Designing an antibody against a plasmid maintenance system killer protein

The binder, an antibody Fv, covers a largely helical surface of the plasmid maintenance system killer protein, where charged side chains surround a few hydrophobic and aromatic ones. All structures here are computed, and whether binding rises or falls is a prediction that no experiment has checked.

Target sequence: MKVILSDKLKKSIGEDYRHLNKKAGQYSRVFKRRINEIKSMANCGDYLRYGLGNPHLLDGDFEGHLGVNISSNYRLIVRLCTSDYSPESLAACDKVIIEGVVDYHGKRSWIIP

Starting heavy and light chains: VH: DVQLQESGPSLVKPSQTLSLTCSVTGDSKNLGILSWIRKFPGNRLEYMGYVKTYGNTNYNPSLKSRISITRDTSKNQYYLDLNSVTTEDTATYYCANLQNGYWGQGTLVTVSA VL: DIVLTQSPATLSVTPGNSVSLSCRASQSVRSYLHWYQQKSHESPRLLIKYAKIRQSGIPSRFSGSGSGTDFTLSINSVETEDFGMYFCQQDYTKNLTFGGGTKLEIK

This is the structural model for those sequences.
Amino acid sequence: MKVILSDKLKKSIGEDYRHLNKKAGQYSRVFKRRINEIKSMANCGDYLRYGLGNPHLLDGDFEGHLGVNISSNYRLIVRLCTSDYSPESLAACDKVIIEGVVDYHGKRSWIIP
Amino acid sequence: DVQLQESGPSLVKPSQTLSLTCSVTGDSKNLGILSWIRKFPGNRLEYMGYVKTYGNTNYNPSLKSRISITRDTSKNQYYLDLNSVTTEDTATYYCANLQNGYWGQGTLVTVSA
Amino acid sequence: DIVLTQSPATLSVTPGNSVSLSCRASQSVRSYLHWYQQKSHESPRLLIKYAKIRQSGIPSRFSGSGSGTDFTLSINSVETEDFGMYFCQQDYTKNLTFGGGTKLEIK
Repeated sequence: MKVILSDKLKKSIGEDYRHLNKKAGQYSRVFKRRINEIKSMANCGDYLRYGLGNPHLLDGDFEGHLGVNISSNYRLIVRLCTSDYSPESLAACDKVIIEGVVDYHGKRSWIIP
Repeated sequence: DVQLQESGPSLVKPSQTLSLTCSVTGDSKNLGILSWIRKFPGNRLEYMGYVKTYGNTNYNPSLKSRISITRDTSKNQYYLDLNSVTTEDTATYYCANLQNGYWGQGTLVTVSA
Repeated sequence: DIVLTQSPATLSVTPGNSVSLSCRASQSVRSYLHWYQQKSHESPRLLIKYAKIRQSGIPSRFSGSGSGTDFTLSINSVETEDFGMYFCQQDYTKNLTFGGGTKLEIK
């Protein structure tokens, strides 16, 4: 599956992740691991069903995105490039955009970018 | 492209452990999930189980007491162990990544006294 | 376990004619039903995922339909390389199951 970093995320950590350690610290390895796991899946439908890190559809302000565990409190936010979330549309979706990492403890606030 | 290759003994005696290796070559792409499937005489296919990249497993309940599926990440190899085999375990054994449709060539294992 | 029943067990066809292969699930699998071809002495080849999504490199004469419990694989204008076994497979549950297969043979 094709994985793209958002423009804000690219500016924050670089396309080659050269600033990731400064931004993510101890979570840098899990961050990279989640990206590689997403790349290894054929489509968003397979990722939602078989992916590690409990990928799940989000609601509210993050509608159209997946949350994926980075830690107990931190989630990777992944935007789905699809028109709807039917099994068929998710299976046809082979491209996602990584928005960043959010702290779900209390108020949802961005850790990265 | 990714290539899968099964290896191991072609003949195993009853009550012994059947041990097979799946070797992964080709692109550096991570498979994510590796499954074992067997085909009995008479063309019946049976899902045996899978292992995810980081060690999570799922086993067919009919085999759960006898099966172990593991991975050596440093060698890009996956292993099947099936304990206490009988002649009913005679089959062609496949390793596969079902989500992307990658299958090994299969290896015939005969269980005979 | 979800039982997948394929019919007919054997289907004889003259090349150029069209056929339909049936797969019926013992309970709804929604769209989590996939189709494989297996020729003699070969590994299974994934044809269709999610009931109707043809995989890359699969000829357009192959198509899938259905949802829930009743699924069909259609082959328009069968070619000589299409003869072999066809299996359906579900992954609606963690315990994946395969159908018993349909043998497509020359009439």

Residues are numbered sequentially along each chain, not by an antibody scheme. At the start, the heavy chain meets target Arg33, Asp46, Tyr50 and Leu52, while the light chain reaches target Asp46, Arg49, Tyr50, Pro87, Glu88 and Ala91. Each step is compared with the baseline, the best design so far.

Step 1. Heavy Tyr54, in CDR-H2, rests against target Arg33 and Leu52. What happens when Y54F removes its hydroxyl? Result: predicted binding is reduced, and the baseline stays. The model cannot place the variant with confidence. The hydroxyl seems to matter, although the starting contacts do not show why.

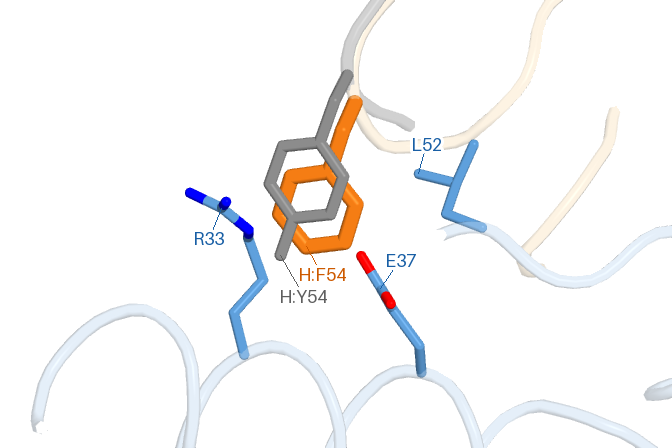
Heavy Y54F with target Arg33, Glu37 and Leu52, showing the old side chain in gray, the new one in orange and target residues in blue. Only one of the repeated predictions is pictured each time, with dashes for its possible hydrogen bonds; the text goes by what most predictions agree on, which may be fewer bonds.

Step 2. Heavy Leu31, in CDR-H1, grazes target Ser40, and light Tyr32, in CDR-L1, packs against target Arg49 and Pro87. How do heavy L31F and light Y32F fare together? Result: a predicted loss, with no reliable pose, so neither is kept. The added bulk or the missing hydroxyl could be responsible.

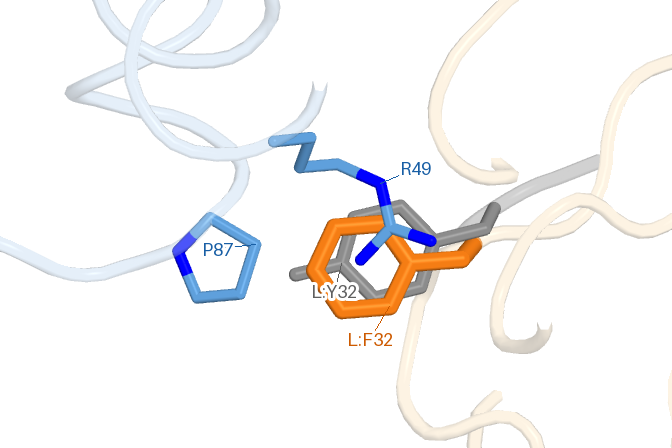
Light Y32F with target Arg49 and Pro87.

Step 3. Heavy Gly32, in CDR-H1, makes only slight contact with target Ser40. What does G32K do by adding a long, charged side chain? Result: the variant is less likely to bind, by the model, and is dropped. Its placement is uncertain. The loop may need glycine's small size or backbone freedom here.

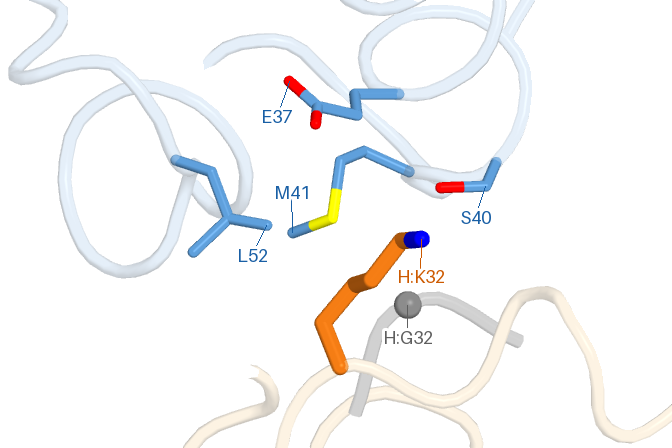
Heavy G32K with target Glu37, Ser40, Met41 and Leu52.

Step 4. Light Asp91, in CDR-L3, forms a salt bridge and a backbone hydrogen bond with target Arg49, and a hydrogen bond with target Tyr50. What follows when D91G removes its side chain? Result: predicted binding is reduced, so aspartate stays. No dependable pose emerges, plausibly because glycine offers neither the negative charge nor the side-chain hydrogen bonding.

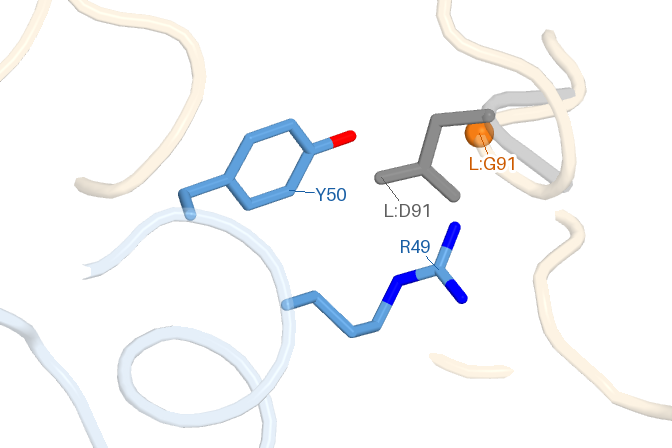
Light D91G, overlaid on the baseline pose, with target Arg49 and Tyr50.

Step 5. Light Tyr50, in CDR-L2, hydrogen-bonds to target Asp46 and lies against target Ala91, while light Tyr92, in CDR-L3, brushes target Arg49. What comes of pairing light Y50R with light Y92F? Result: a predicted loss, and both are discarded. The model finds no convincing arrangement. Losing light Tyr50's ring and hydroxyl is a plausible cause, but the substitutions are not tested separately.

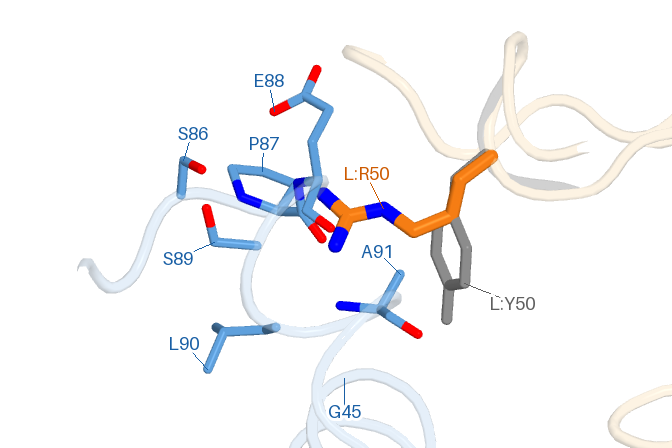
Light Y50R, overlaid on the baseline pose, with target residues including Pro87, Glu88 and Ala91.

Step 6. Light Ser31, in CDR-L1, hydrogen-bonds to target Glu88. How does S31T, which adds a methyl group, compare? Result: predicted binding is essentially unchanged, and the baseline stands. Threonine loses the bond and only skims target Pro87, while light Tyr32 stops packing on that proline. The bond therefore appears dispensable.

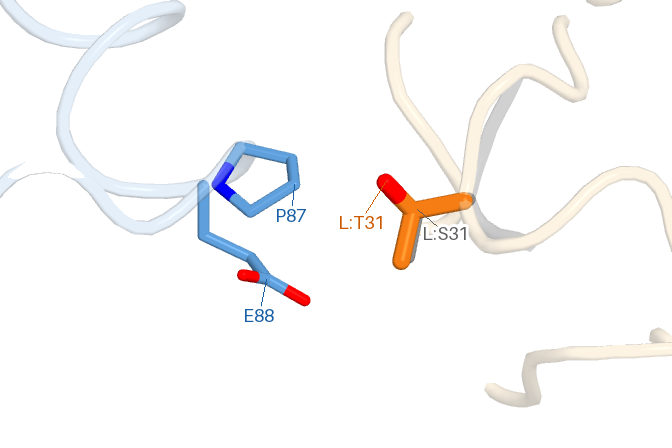
Light S31T with target Pro87 and Glu88.

Step 7. Light S31K replaces the same serine, the partner of target Glu88, with lysine. How does a positive charge fare beside this acid? Result: by the model, the variant is less likely to bind, and it is set aside without a trustworthy pose. Since threonine is tolerated, the position may favor a short side chain over a complementary charge.

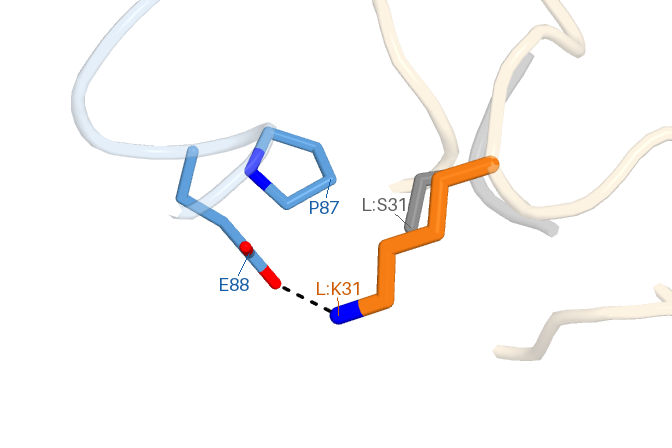
Light S31K with target Pro87 and Glu88.

Step 8. Light Tyr32 lies against target Arg49 and Pro87. What happens when Y32R exchanges its ring for arginine? Result: predicted binding is reduced, and tyrosine remains. The complex is not confidently modelled. The new charge may repel target Arg49, and the ring's packing surface is gone.

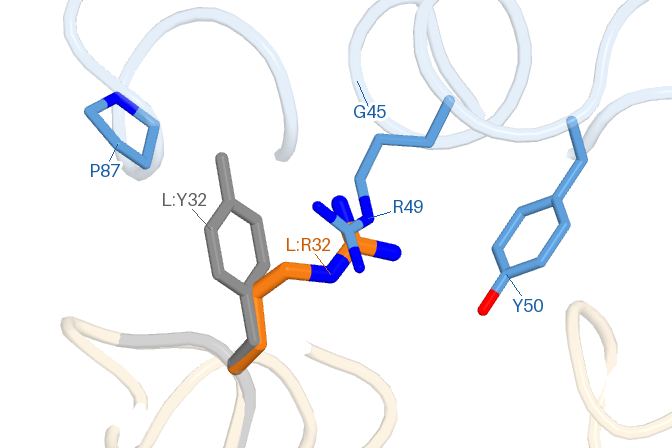
Light Y32R, overlaid on the baseline pose, with target Gly45, Arg49, Tyr50 and Pro87.

Step 9. Heavy Ile33, in CDR-H1, packs against target Tyr50. What is the effect of shortening it by one carbon with I33V? Result: about no change in predicted binding, so isoleucine stays. Valine keeps the contact, while heavy Tyr50 now meets target Tyr50 and heavy Asn56 meets target Leu52. Either branched hydrophobic residue seems to serve.

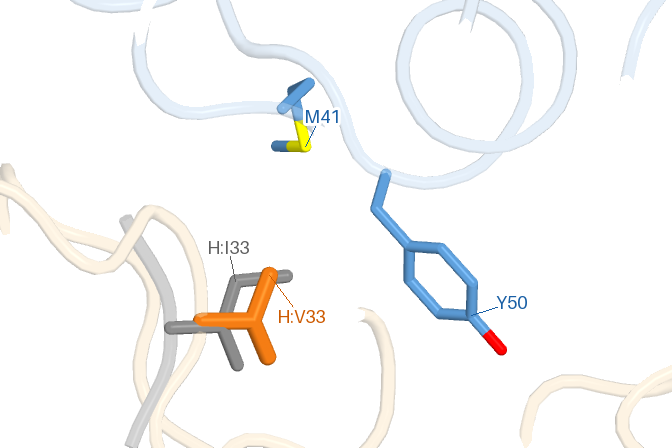
Heavy I33V with target Met41 and Tyr50.

Step 10. Heavy Thr53, in CDR-H2, has no consistent contact with the target. What does the larger, nonpolar side chain of T53I do? Result: a large predicted gain, and this becomes the baseline. Isoleucine itself only grazes target Glu37 and Ser40, but its neighbors gain contacts. Heavy Gly32 forms a backbone-to-backbone hydrogen bond with target Ser40, heavy Tyr54 hydrogen-bonds to target Asn36, and heavy Tyr50 packs against target Tyr50. Light Tyr32 loses its packing on target Pro87. The benefit probably comes from seating the heavy loops better.

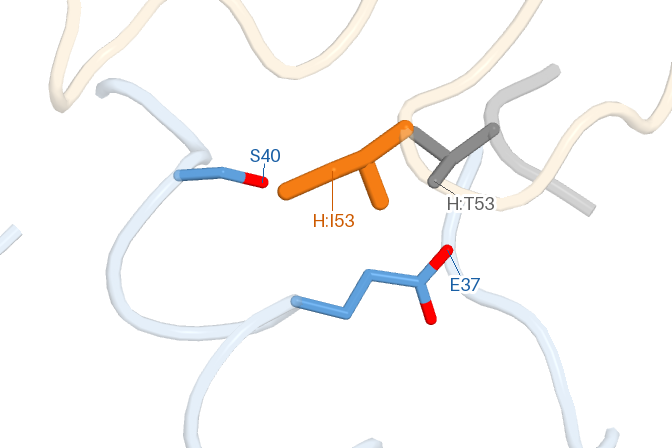
Heavy T53I with target Glu37 and Ser40.

Step 11. Heavy Ile33 now touches target Met41 and Tyr50, and heavy Asn56, in CDR-H2, touches target Leu52. How do heavy I33V and N56Y perform together? Result: predicted binding is practically unchanged, and neither is adopted. Both positions keep their partners, heavy Ile53 and Tyr54 pack against target Glu37, and heavy Gln99 hydrogen-bonds to target Tyr50. These added contacts bring no evident advantage.

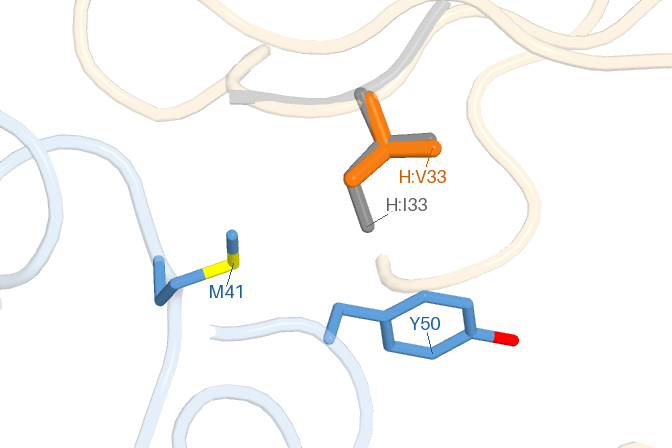
Heavy I33V with target Met41 and Tyr50.

Step 12. Light Lys94, in CDR-L3, makes no lasting target contact. What happens when K94H puts histidine there? Result: the design is more likely to bind, by the model, and becomes the baseline. Histidine hydrogen-bonds to the backbone of target Arg49 and packs against target Tyr50, while light Lys52 gains packing on target Glu88. A compact, mostly neutral ring probably suits the neighborhood of an arginine better than a flexible positive chain.

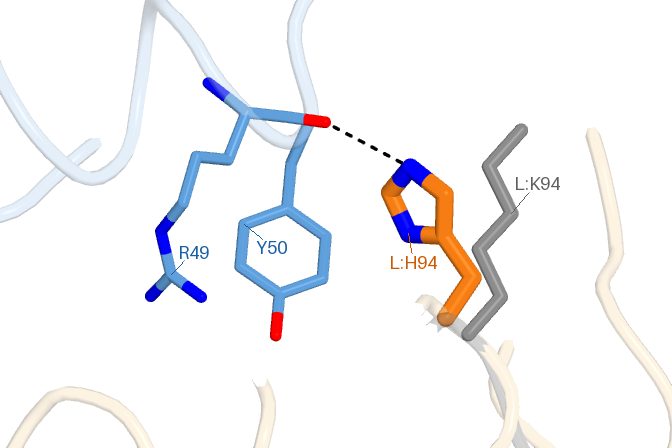
Light K94H with target Arg49 and Tyr50.

Step 13. Heavy Tyr54 now packs against target Arg33 and Asn36 and hydrogen-bonds to the latter. How does Y54F fare in this setting? Result: a large predicted loss, so tyrosine stays. Phenylalanine rests on target Arg33 and Leu52 and loses hold of Asn36, while heavy Gln99 and light Asp91 gain packing on target Tyr50. The hydroxyl likely anchors the ring, though the Asn36 bond cannot explain step 1, where the baseline lacks it.

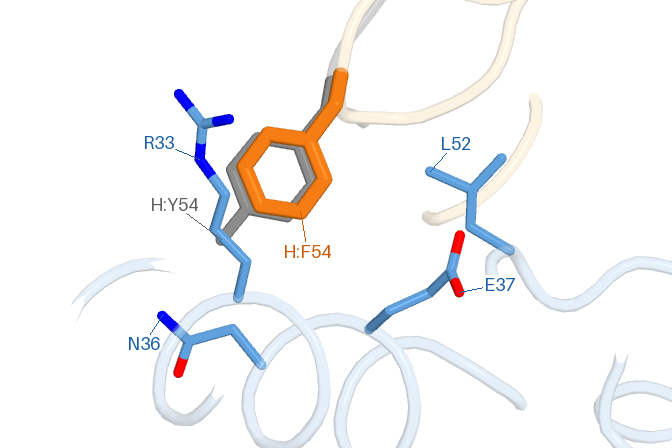
Heavy Y54F with target Arg33, Asn36, Glu37 and Leu52.

Step 14. Heavy Ile33 sits against target Met41 and Tyr50. What does I33T, with its small polar side chain, do there? Result: predicted binding is sharply reduced, and the substitution is dropped. The pose becomes unreliable. Threonine is shaped much like the tolerated valine, so the likely problem is a hydroxyl in a hydrophobic contact.

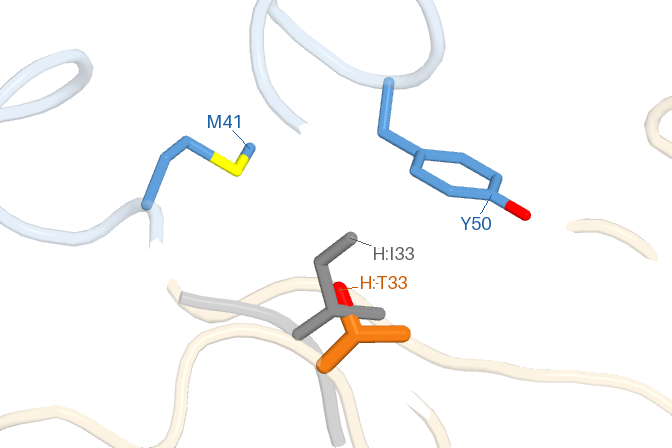
Heavy I33T with target Met41 and Tyr50.

Step 15. Heavy Tyr54 engages target Arg33 and Asn36, and light Tyr32 contacts target Arg49 and Pro87. What happens with different rings at both, heavy Y54W and light Y32H? Result: the variant is far less likely to bind, by the model, and neither is kept. No credible pose is found. Both positions may need tyrosine's size and hydroxyl, but the blame cannot be divided.

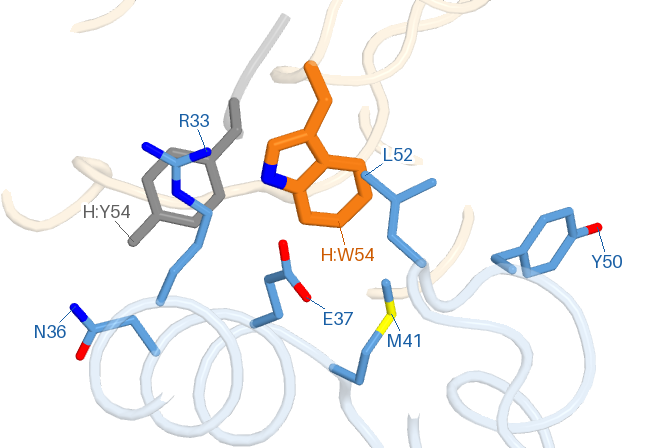
Heavy Y54W with target residues including Arg33, Asn36, Glu37 and Leu52.

Step 16. Heavy Leu31 brushes target Ser40. Heavy Lys52, in CDR-H2, forms a salt bridge with target Glu37, hydrogen-bonds to the backbone of target Tyr50 and packs against target Leu52. What do heavy L31I and K52L do together? Result: predicted binding is greatly improved, and both enter the baseline. Heavy Ile31 still only brushes target Ser40, and heavy Leu52 keeps just the contact with target Leu52. Heavy Ile53 gains packing on target Asn36 and Glu37, and heavy Tyr54 on target Glu37. Closer packing may outweigh the lost polar bonds, especially as burying lysine costs hydration, but neither substitution can be credited alone.

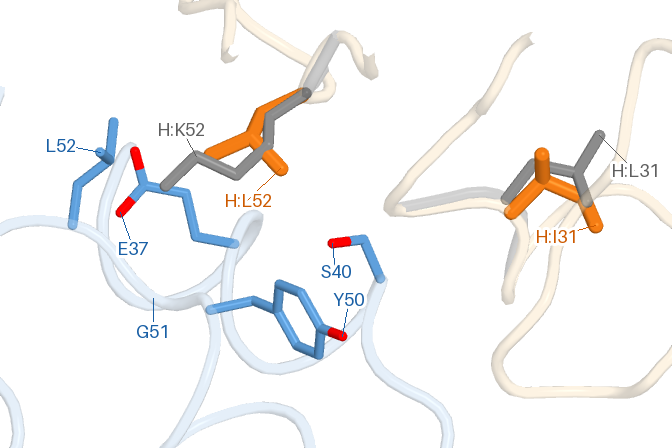
Heavy K52L and L31I with target Glu37, Ser40, Tyr50, Gly51 and Leu52.

Step 17. Heavy Lys29, in CDR-H1, lightly touches target Lys39 and Ser40. What is the effect of removing its charge with K29Q? Result: predicted binding is about the same, and lysine stays. Glutamine makes the same faint contacts, suggesting that this position is too peripheral for its charge to matter much.

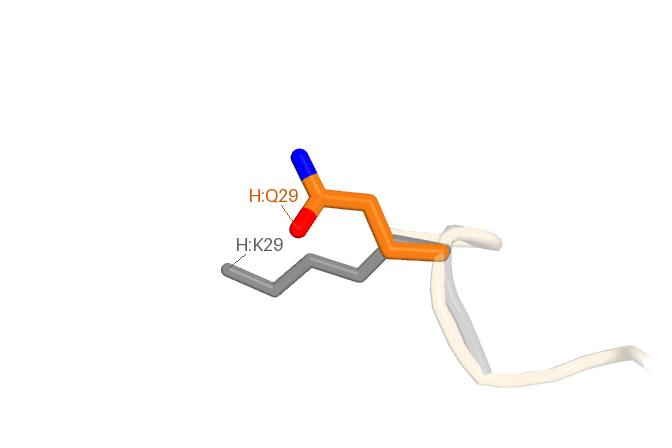
Close-up of heavy K29Q, with no target residue near enough to be drawn.

Step 18. Light Lys52, in CDR-L2, packs against target Glu88 and forms a salt bridge with it. How does K52Y compare? Result: no clear predicted gain or loss, so the baseline holds. Tyrosine keeps the packing without the salt bridge, which may contribute little or be offset by the ring's contact.

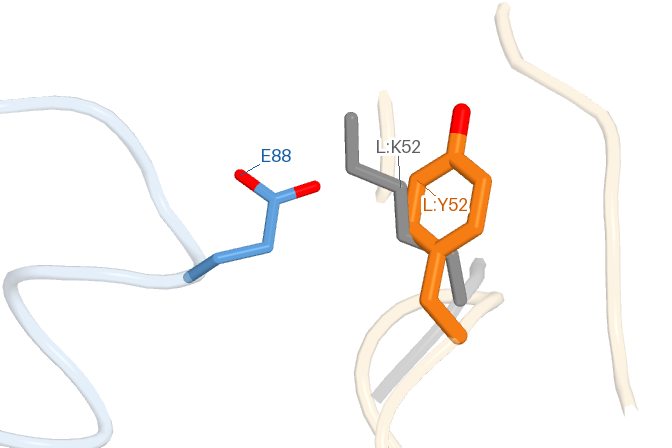
Light K52Y with target Glu88.

The best design carries heavy L31I, K52L and T53I with light K94H. It is far more likely to bind than the starting design, by the model, and its interface is predicted with confidence.

Final heavy and light chains: VH: DVQLQESGPSLVKPSQTLSLTCSVTGDSKNIGILSWIRKFPGNRLEYMGYVLIYGNTNYNPSLKSRISITRDTSKNQYYLDLNSVTTEDTATYYCANLQNGYWGQGTLVTVSA VL: DIVLTQSPATLSVTPGNSVSLSCRASQSVRSYLHWYQQKSHESPRLLIKYAKIRQSGIPSRFSGSGSGTDFTLSINSVETEDFGMYFCQQDYTHNLTFGGGTKLEIK

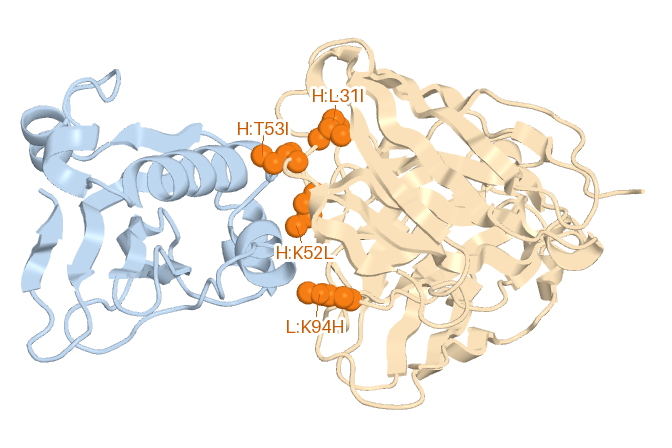
The final complex, with the target in pale blue, the binder in pale orange and side chains that differ from the start as orange spheres.

On the heavy side, the predictions favor nonpolar packing framed by a few hydrogen bonds. Heavy position 33 needs a hydrophobic residue, isoleucine or valine, against target Met41 and Tyr50. Heavy Ile53 suits target Asn36, Glu37 and Ser40, and heavy Leu52, tested only alongside heavy Ile31, suits target Leu52. Heavy Tyr54 is best left to engage target Arg33 and Asn36, and heavy Gly32 to bond with the backbone of target Ser40.

On the light side, the predictions favor Asp91, His94 and Tyr32 around target Arg49 and Tyr50. Light Tyr50, replaced only as part of a pair, provides a hydrogen bond to target Asp46. Individual polar bonds to target Glu88 appear optional.

The predictions argue against lysine at heavy 32 or light 31, arginine at light 32, threonine at heavy 33, phenylalanine at heavy 54 and glycine at light 91. On this surface, a nearby opposite charge is not enough to make a charged side chain the favored choice.